The target is a bacterial DUF5615 domain-containing protein, and the binder is a nanobody (VHH) of 121 residues.

Target sequence: MKLLLDENLSPKLPNRLSDLFPNSLHVRDVGMKATIDPIVWDYAKDNDLMIVSKDADMHDLSLVFGNPPKVIWFRLGNCSTLEIENLLRREFSAIKLFYEDENLSLLALS

Starting nanobody: DVQLVESGGGLVQPGGSLRLSCAASGFSLSDYAAGWFRQAPGKEREFIGSISPDGSVIFYAVSEKGRFTISRDNSKNTLYLQMNSLRPEDTAVYYCAAGTLERLRFVPDYWGQGTLVTVSS

In silico complex, binder last:
Amino acid sequence: MKLLLDENLSPKLPNRLSDLFPNSLHVRDVGMKATIDPIVWDYAKDNDLMIVSKDADMHDLSLVFGNPPKVIWFRLGNCSTLEIENLLRREFSAIKLFYEDENLSLLALS
Amino acid sequence: DVQLVESGGGLVQPGGSLRLSCAASGFSLSDYAAGWFRQAPGKEREFIGSISPDGSVIFYAVSEKGRFTISRDNSKNTLYLQMNSLRPEDTAVYYCAAGTLERLRFVPDYWGQGTLVTVSS
Repeated sequence: MKLLLDENLSPKLPNRLSDLFPNSLHVRDVGMKATIDPIVWDYAKDNDLMIVSKDADMHDLSLVFGNPPKVIWFRLGNCSTLEIENLLRREFSAIKLFYEDENLSLLALS
Repeated sequence: DVQLVESGGGLVQPGGSLRLSCAASGFSLSDYAAGWFRQAPGKEREFIGSISPDGSVIFYAVSEKGRFTISRDNSKNTLYLQMNSLRPEDTAVYYCAAGTLERLRFVPDYWGQGTLVTVSS
């Protein structure tokens, strides 16, 4: 399972999570601050990446772009990079089942 | 006497918003996962999404992931569905359900009677 982390998350997270989510990327690794860029969504779709965001607008964007890509949305306010890492690790089994389920498109975590 | 009662349905214009409520009585909704389904005329019942007992995990189906928001207030024994950017295709009877999450699959045990939402110009 590979993640694409949005611009509001630490660019250090892909490396920190490489044991559970190898080959994950941050949006700057695809060339831009691509918050609503269709190219980023097509890239995630074509490369089997799940988009990870804490931005409420990501919920609306997932409606526009569909599944794939699947979206993991944090329903947290201000949170540290460590808190985000720990939540992804805590919910790894739920994320794996979410990834495998064709009928699910958005996972909201808090 | 275990009961789930949906409310908040009605007629709304395209592009509008509507908030559905589902009040539980005779049991504590906080002991259950909960979810929303809908059934349009002549169609099969469609899963919208589900929420864990404490509200910390929410799953949304492919077809409705961006326009609908599921929440719960366990202190009021109530489940909610916020529907935005409504379209005529959203016209359906909306049902709440309480049940269990088995490996992230929502398995309903109790159903509400349904509330009609009509989206029409």

The site includes the target's last strand, S105 to L109, nearby helix residues such as E91, A94 and L97, and loop residues such as R75 and D101. Numbering is sequential along each chain, with no antibody scheme, and residues belong to the nanobody unless marked as the target's. All structures and binding effects here are computed, not measured.

## Round 1: I58Y

The starting design is the first template, and it cannot be placed reliably on the target. What does I58Y do in CDR2, where the isoleucine's contacts are therefore unknown?

Prediction: The variant ranks worse, so I58 stays. Its placement is also uncertain, leaving no contacts to explain the drop.

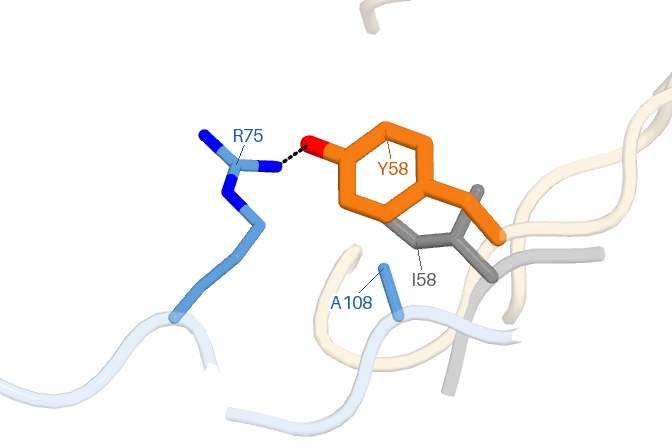
I58Y with target R75 and A108, showing the old side chain in gray, the new one in orange and target residues in blue. Here and below, any dashes link polar atoms that lie close in one sampled model; the description keeps to bonds found in a majority of the models.

## Round 2: R103Y

R103 in CDR3 likewise has no assignable partners. What happens when R103Y trades its positive charge for an aromatic ring?

Prediction: This is a better predicted binder and becomes the template. The nanobody now takes a defined position, though Y103 only grazes target L97. Removing arginine may matter more than adding tyrosine.

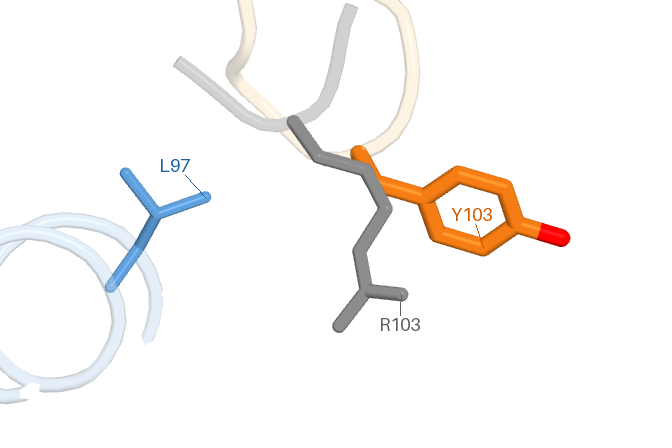
R103Y with target L97.

## Round 3: V57I

V57 in CDR2 rests against target E91 and L109. How does V57I, which adds one carbon, fare?

Prediction: It ranks far worse and is set aside. The complex can no longer be modelled with confidence, so the contacts cannot say why such a small edit costs so much.

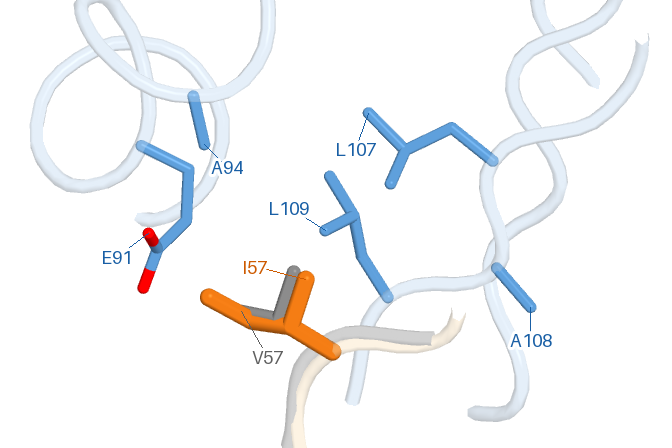
V57I with target E91, A94 and L107 to L109.

## Round 4: V57I+L104Y

What about V57I+L104Y? In the template, V57 meets target E91 and L109, while L104 in CDR3 lies against target S93, A94 and L97.

Prediction: The pair ranks better, and both edits enter the template. I57 keeps the valine's partners, Y104 covers target S93 and A94, and K65 loses its contact with target L63. Only L104Y separates this design from round 3, so tyrosine makes the difference when I57 is present, perhaps because its broad ring steadies CDR3 on the helix.

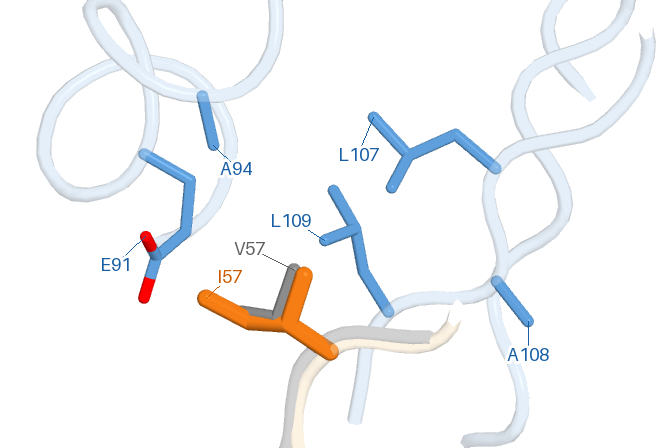
The V57I edit of the pair, with target E91, A94 and L107 to L109.

## Round 5: I58M

I58 touches target A108, and their backbones share a hydrogen bond. What comes of I58M, with its longer, more flexible side chain?

Prediction: Methionine gives a poorer predicted binder, and the template stands. M58 keeps both interactions and also reaches target R75, so the contacts alone do not explain the loss. Isoleucine, which branches close to the backbone, may better support the extended shape needed for strand pairing.

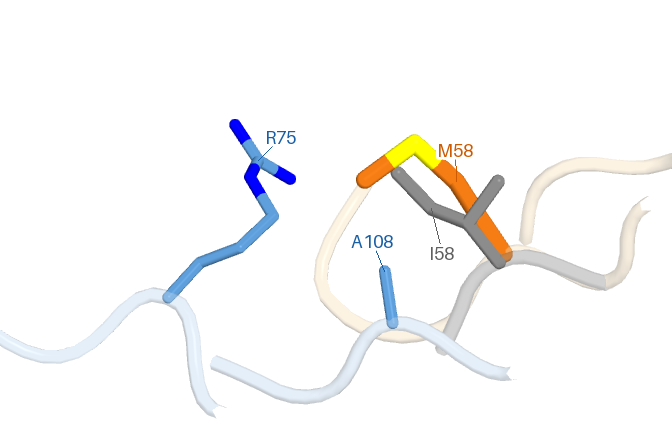
I58M with target R75 and A108.

## Round 6: S28A+I57V

S28 in CDR1 has no lasting contact with the target, while I57 leans on target E91 and L109. What is the effect of trimming both with S28A+I57V?

Prediction: The ranking is about the same, and neither edit is kept. A28 finds no partner and V57 touches the same two residues, suggesting that isoleucine's extra carbon adds little here.

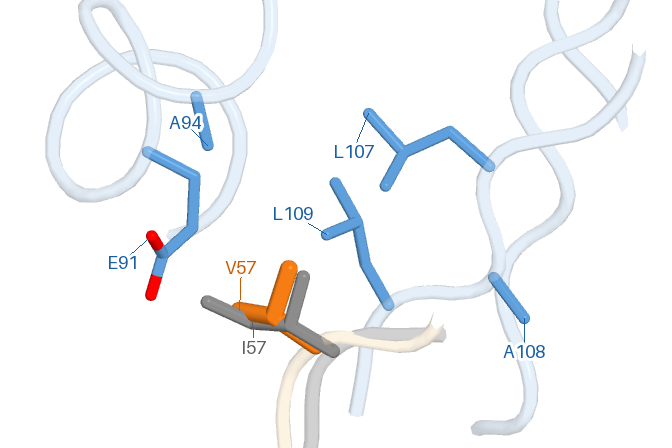
The I57V edit of the pair, with target E91, A94 and L107 to L109.

## Round 7: I57V+Y104G

I57 sits against target E91 and L109, and Y104 against target S93 and A94. What if I57V+Y104G shortens one side chain and removes the other?

Prediction: This combination ranks worse and is dropped. V57 retains only target L109, and G104 just brushes target L97. Since valine is tolerated in round 6, the missing ring is the likelier cause, though this pair does not isolate it.

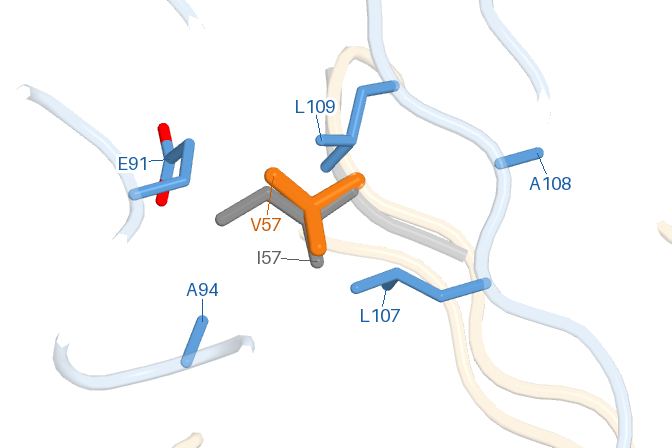
I57V, one of the two edits, with target E91, A94 and L107 to L109.

## Round 8: S28A

What does S28A do alone, taking the hydroxyl from a serine with no steady partner on the target?

Prediction: Little changes in the ranking, and the template keeps S28. Alanine makes no lasting contact either, as expected for a position outside the interface.

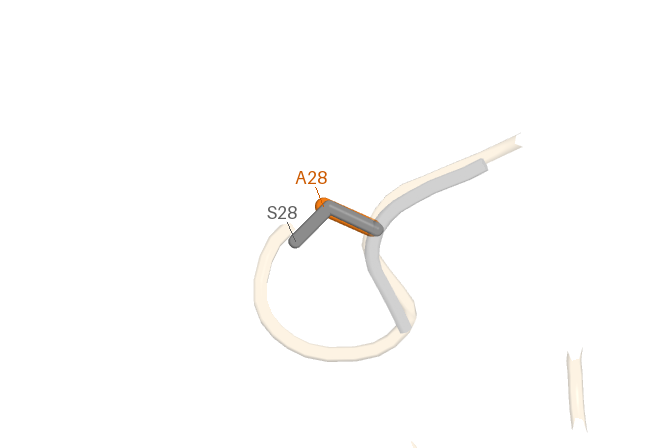
S28A, with no target residue close enough to draw.

## Round 9: E102D

E102 lies in CDR3 but does not consistently touch the target. Does it matter if E102D shortens it while preserving the negative charge?

Prediction: The two designs rank about level, so E102 remains. D102 is similarly unengaged, which probably explains why the length of the acid makes little difference.

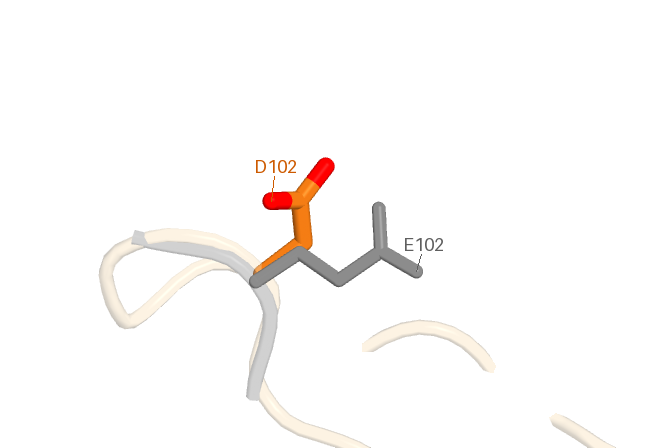
E102D, with no target residue near enough to show.

## Round 10: I58R

I58 lies against target A108, with a hydrogen bond joining their backbones. How does the design respond to the long, positive side chain of I58R?

Prediction: The result is a far poorer predicted binder, and I58 is retained. No dependable binding arrangement emerges. Repulsion from nearby target R75 is a plausible cause, along with the loss of a compact side chain suited to a strand.

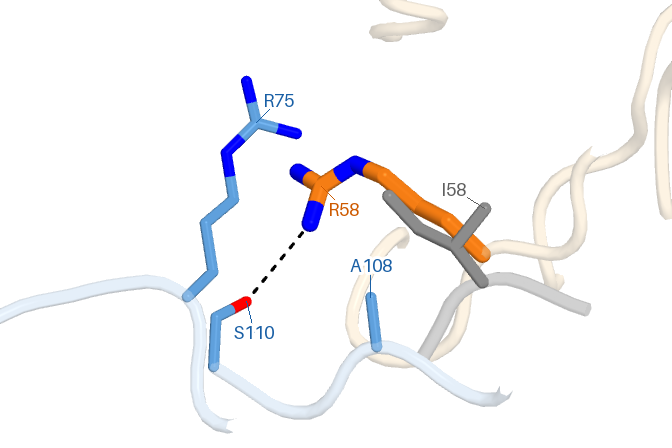
I58R with target R75, A108 and S110.

## Round 11: Y103D

Y103 makes only glancing contact with target L97. What follows when Y103D puts a small acid in its place?

Prediction: Aspartate ranks better and joins the template. It too only skims target L97, so direct contacts do not account for the gain. The progression from arginine through tyrosine to aspartate suggests a preference for negative charge or smaller size, possibly through an effect on the loop's shape.

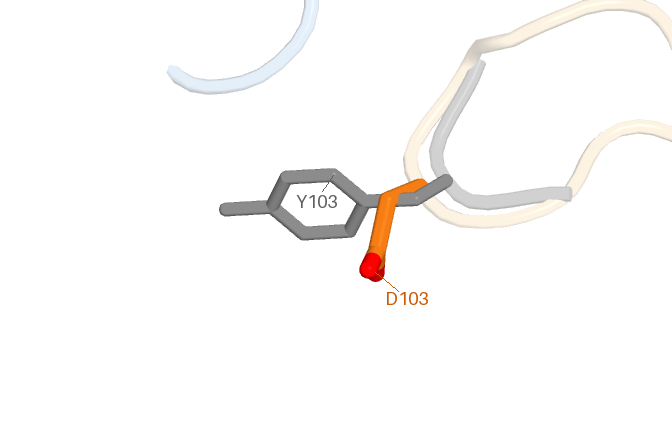
Y103D, with no target residue close enough to draw.

## Round 12: S56L+F59D

In CDR2, S56 forms a backbone hydrogen bond with target S110, and F59 nestles among target A94, F98, L104 and L107. Where does S56L+F59D leave the design?

Prediction: It ranks far worse, and both edits are discarded. The nanobody sits differently, with the L56 backbone bonded to target S105 and L106. D59 forms a salt bridge with target R75, touches target A108 and hydrogen bonds to target S110. A charged group would suit the phenylalanine's hydrophobic patch poorly, which may drive the shift, but the two edits cannot be separated.

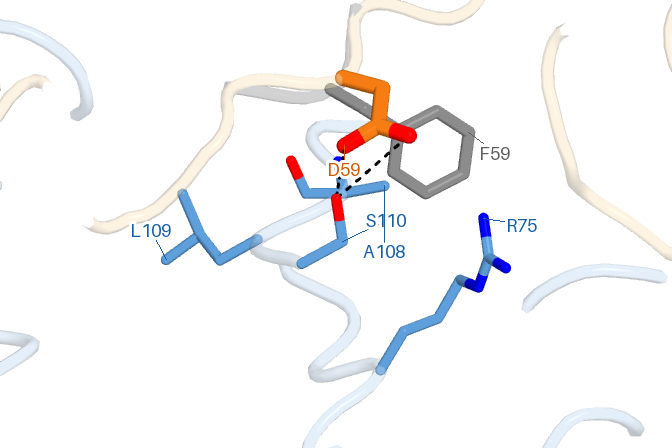
F59D, with the old binder laid onto the new pose, beside target R75 and A108 to S110.

## Round 13: Y104G

In the current template, Y104 spans target S93, A94 and L97. What does Y104G do by itself?

Prediction: Glycine makes a poorer predicted binder, so Y104 stays. Only a faint contact with target L97 survives. The likely cost is lost packing on the helix, perhaps with a floppier loop, which supports the reading of round 7.

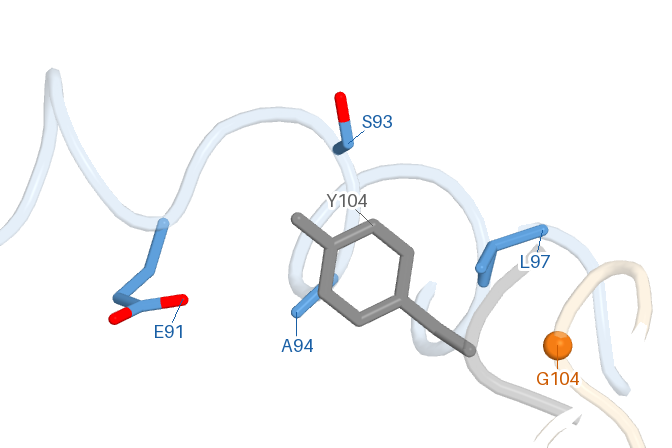
Y104G with target E91, S93, A94 and L97.

## Round 14: S56N

S56 meets target S110 backbone to backbone. How does S56N, which brings a larger polar side chain, compare?

Prediction: It ranks roughly the same and is not carried forward. N56 preserves the backbone bond, adds another hydrogen bond to target S110 and rests against it. The new bond may do little more than replace one with water.

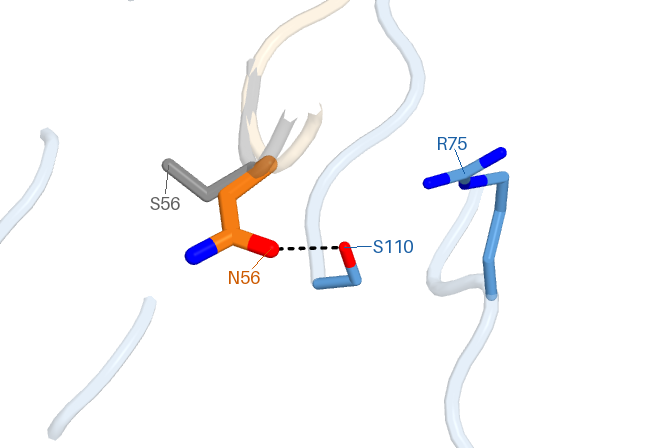
S56N with target R75 and S110.

## Round 15: S56W+I58Y

The backbones of S56 and I58 pair with target S110 and A108, respectively. What happens when S56W+I58Y makes both positions aromatic?

Prediction: This variant ranks far worse, leaving the template unchanged. Its position on the target is uncertain. Two bulky rings may obstruct the backbone pairing. I58Y is also unfavorable in round 1, but the share due to S56W is unknown.

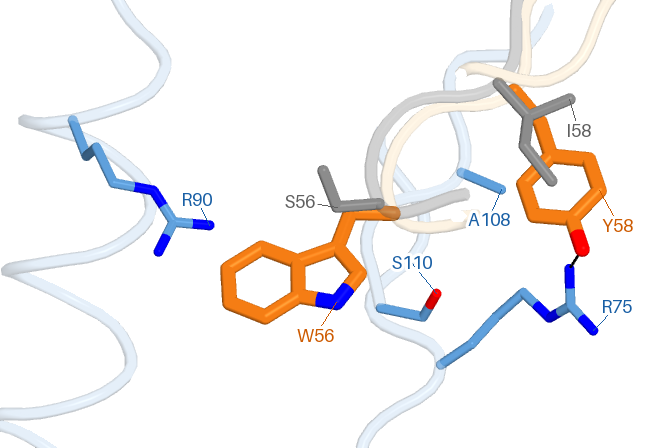
S56W+I58Y with target R75, R90, A108 and S110.

## Round 16: I57V

I57 still contacts target E91 and L109. What is the effect of I57V alone?

Prediction: There is no appreciable change in rank, and the template keeps I57. V57 holds the same partners, while Y60 gains contact with target H59 and Y104 loses target L97. With Y104 present, either branched side chain seems to serve.

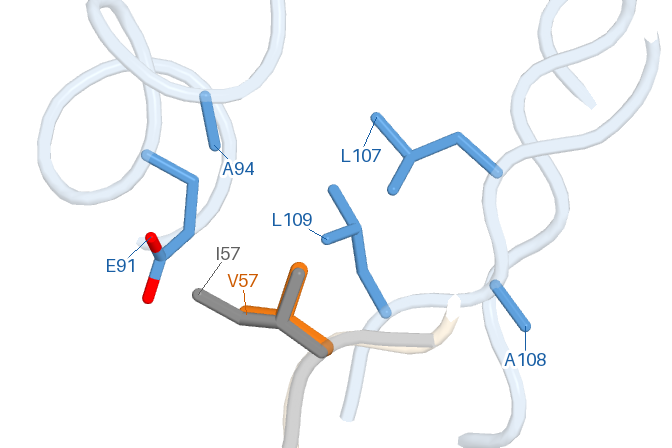
I57V with target E91, A94 and L107 to L109.

## The best design and what the target favors

The best design comes from round 11. It carries V57I+R103D+L104Y relative to the start, ranks far better than it, and has a confidently predicted interface.

Final nanobody: DVQLVESGGGLVQPGGSLRLSCAASGFSLSDYAAGWFRQAPGKEREFIGSISPDGSIIFYAVSEKGRFTISRDNSKNTLYLQMNSLRPEDTAVYYCAAGTLEDYRFVPDYWGQGTLVTVSS

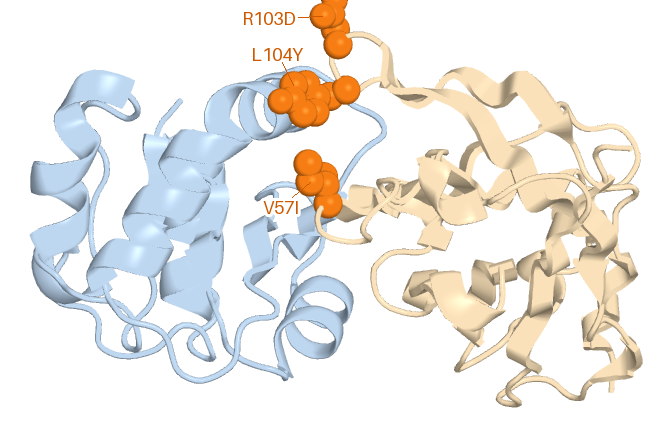
The whole final complex, with the target pale blue, the binder pale orange and side chains that differ from the start as orange spheres.

The predictions favor a binder that pairs its backbone with the end of the target chain. S56 bonds to target S110, I58 to target A108, Y60 to target S105 and L106, and V62 to target N103. G55 and A61 add hydrogen bonds to target R75 and S105, respectively. Around this pairing, F59 occupies the hydrophobic patch between helix and strand, framework residues F47 and R67 rest on target L104 and L63, and R105 forms a salt bridge with target D101. Of these residues, only 56, 58 and 59 are varied, so the other roles rest on the modelled structure alone.

The favored side chains are isoleucine at 58, tyrosine at 104 against the target helix, and aspartate at 103 despite its scant contact. Position 59 probably needs a large hydrophobic residue such as phenylalanine. Position 56 accepts serine or asparagine, and 57 accepts valine or, alongside Y104, isoleucine. The conservative edits at 28 and 102 make little difference.

The predictions disfavor arginine, tyrosine or methionine at 58, arginine at 103, glycine at 104, and I57 combined with L104. Bulk at 56 and an acid at 59 also look risky, though both appear only in paired edits. Overall, they favor preserving the backbone pairing and the packing beside it over simply adding contacts.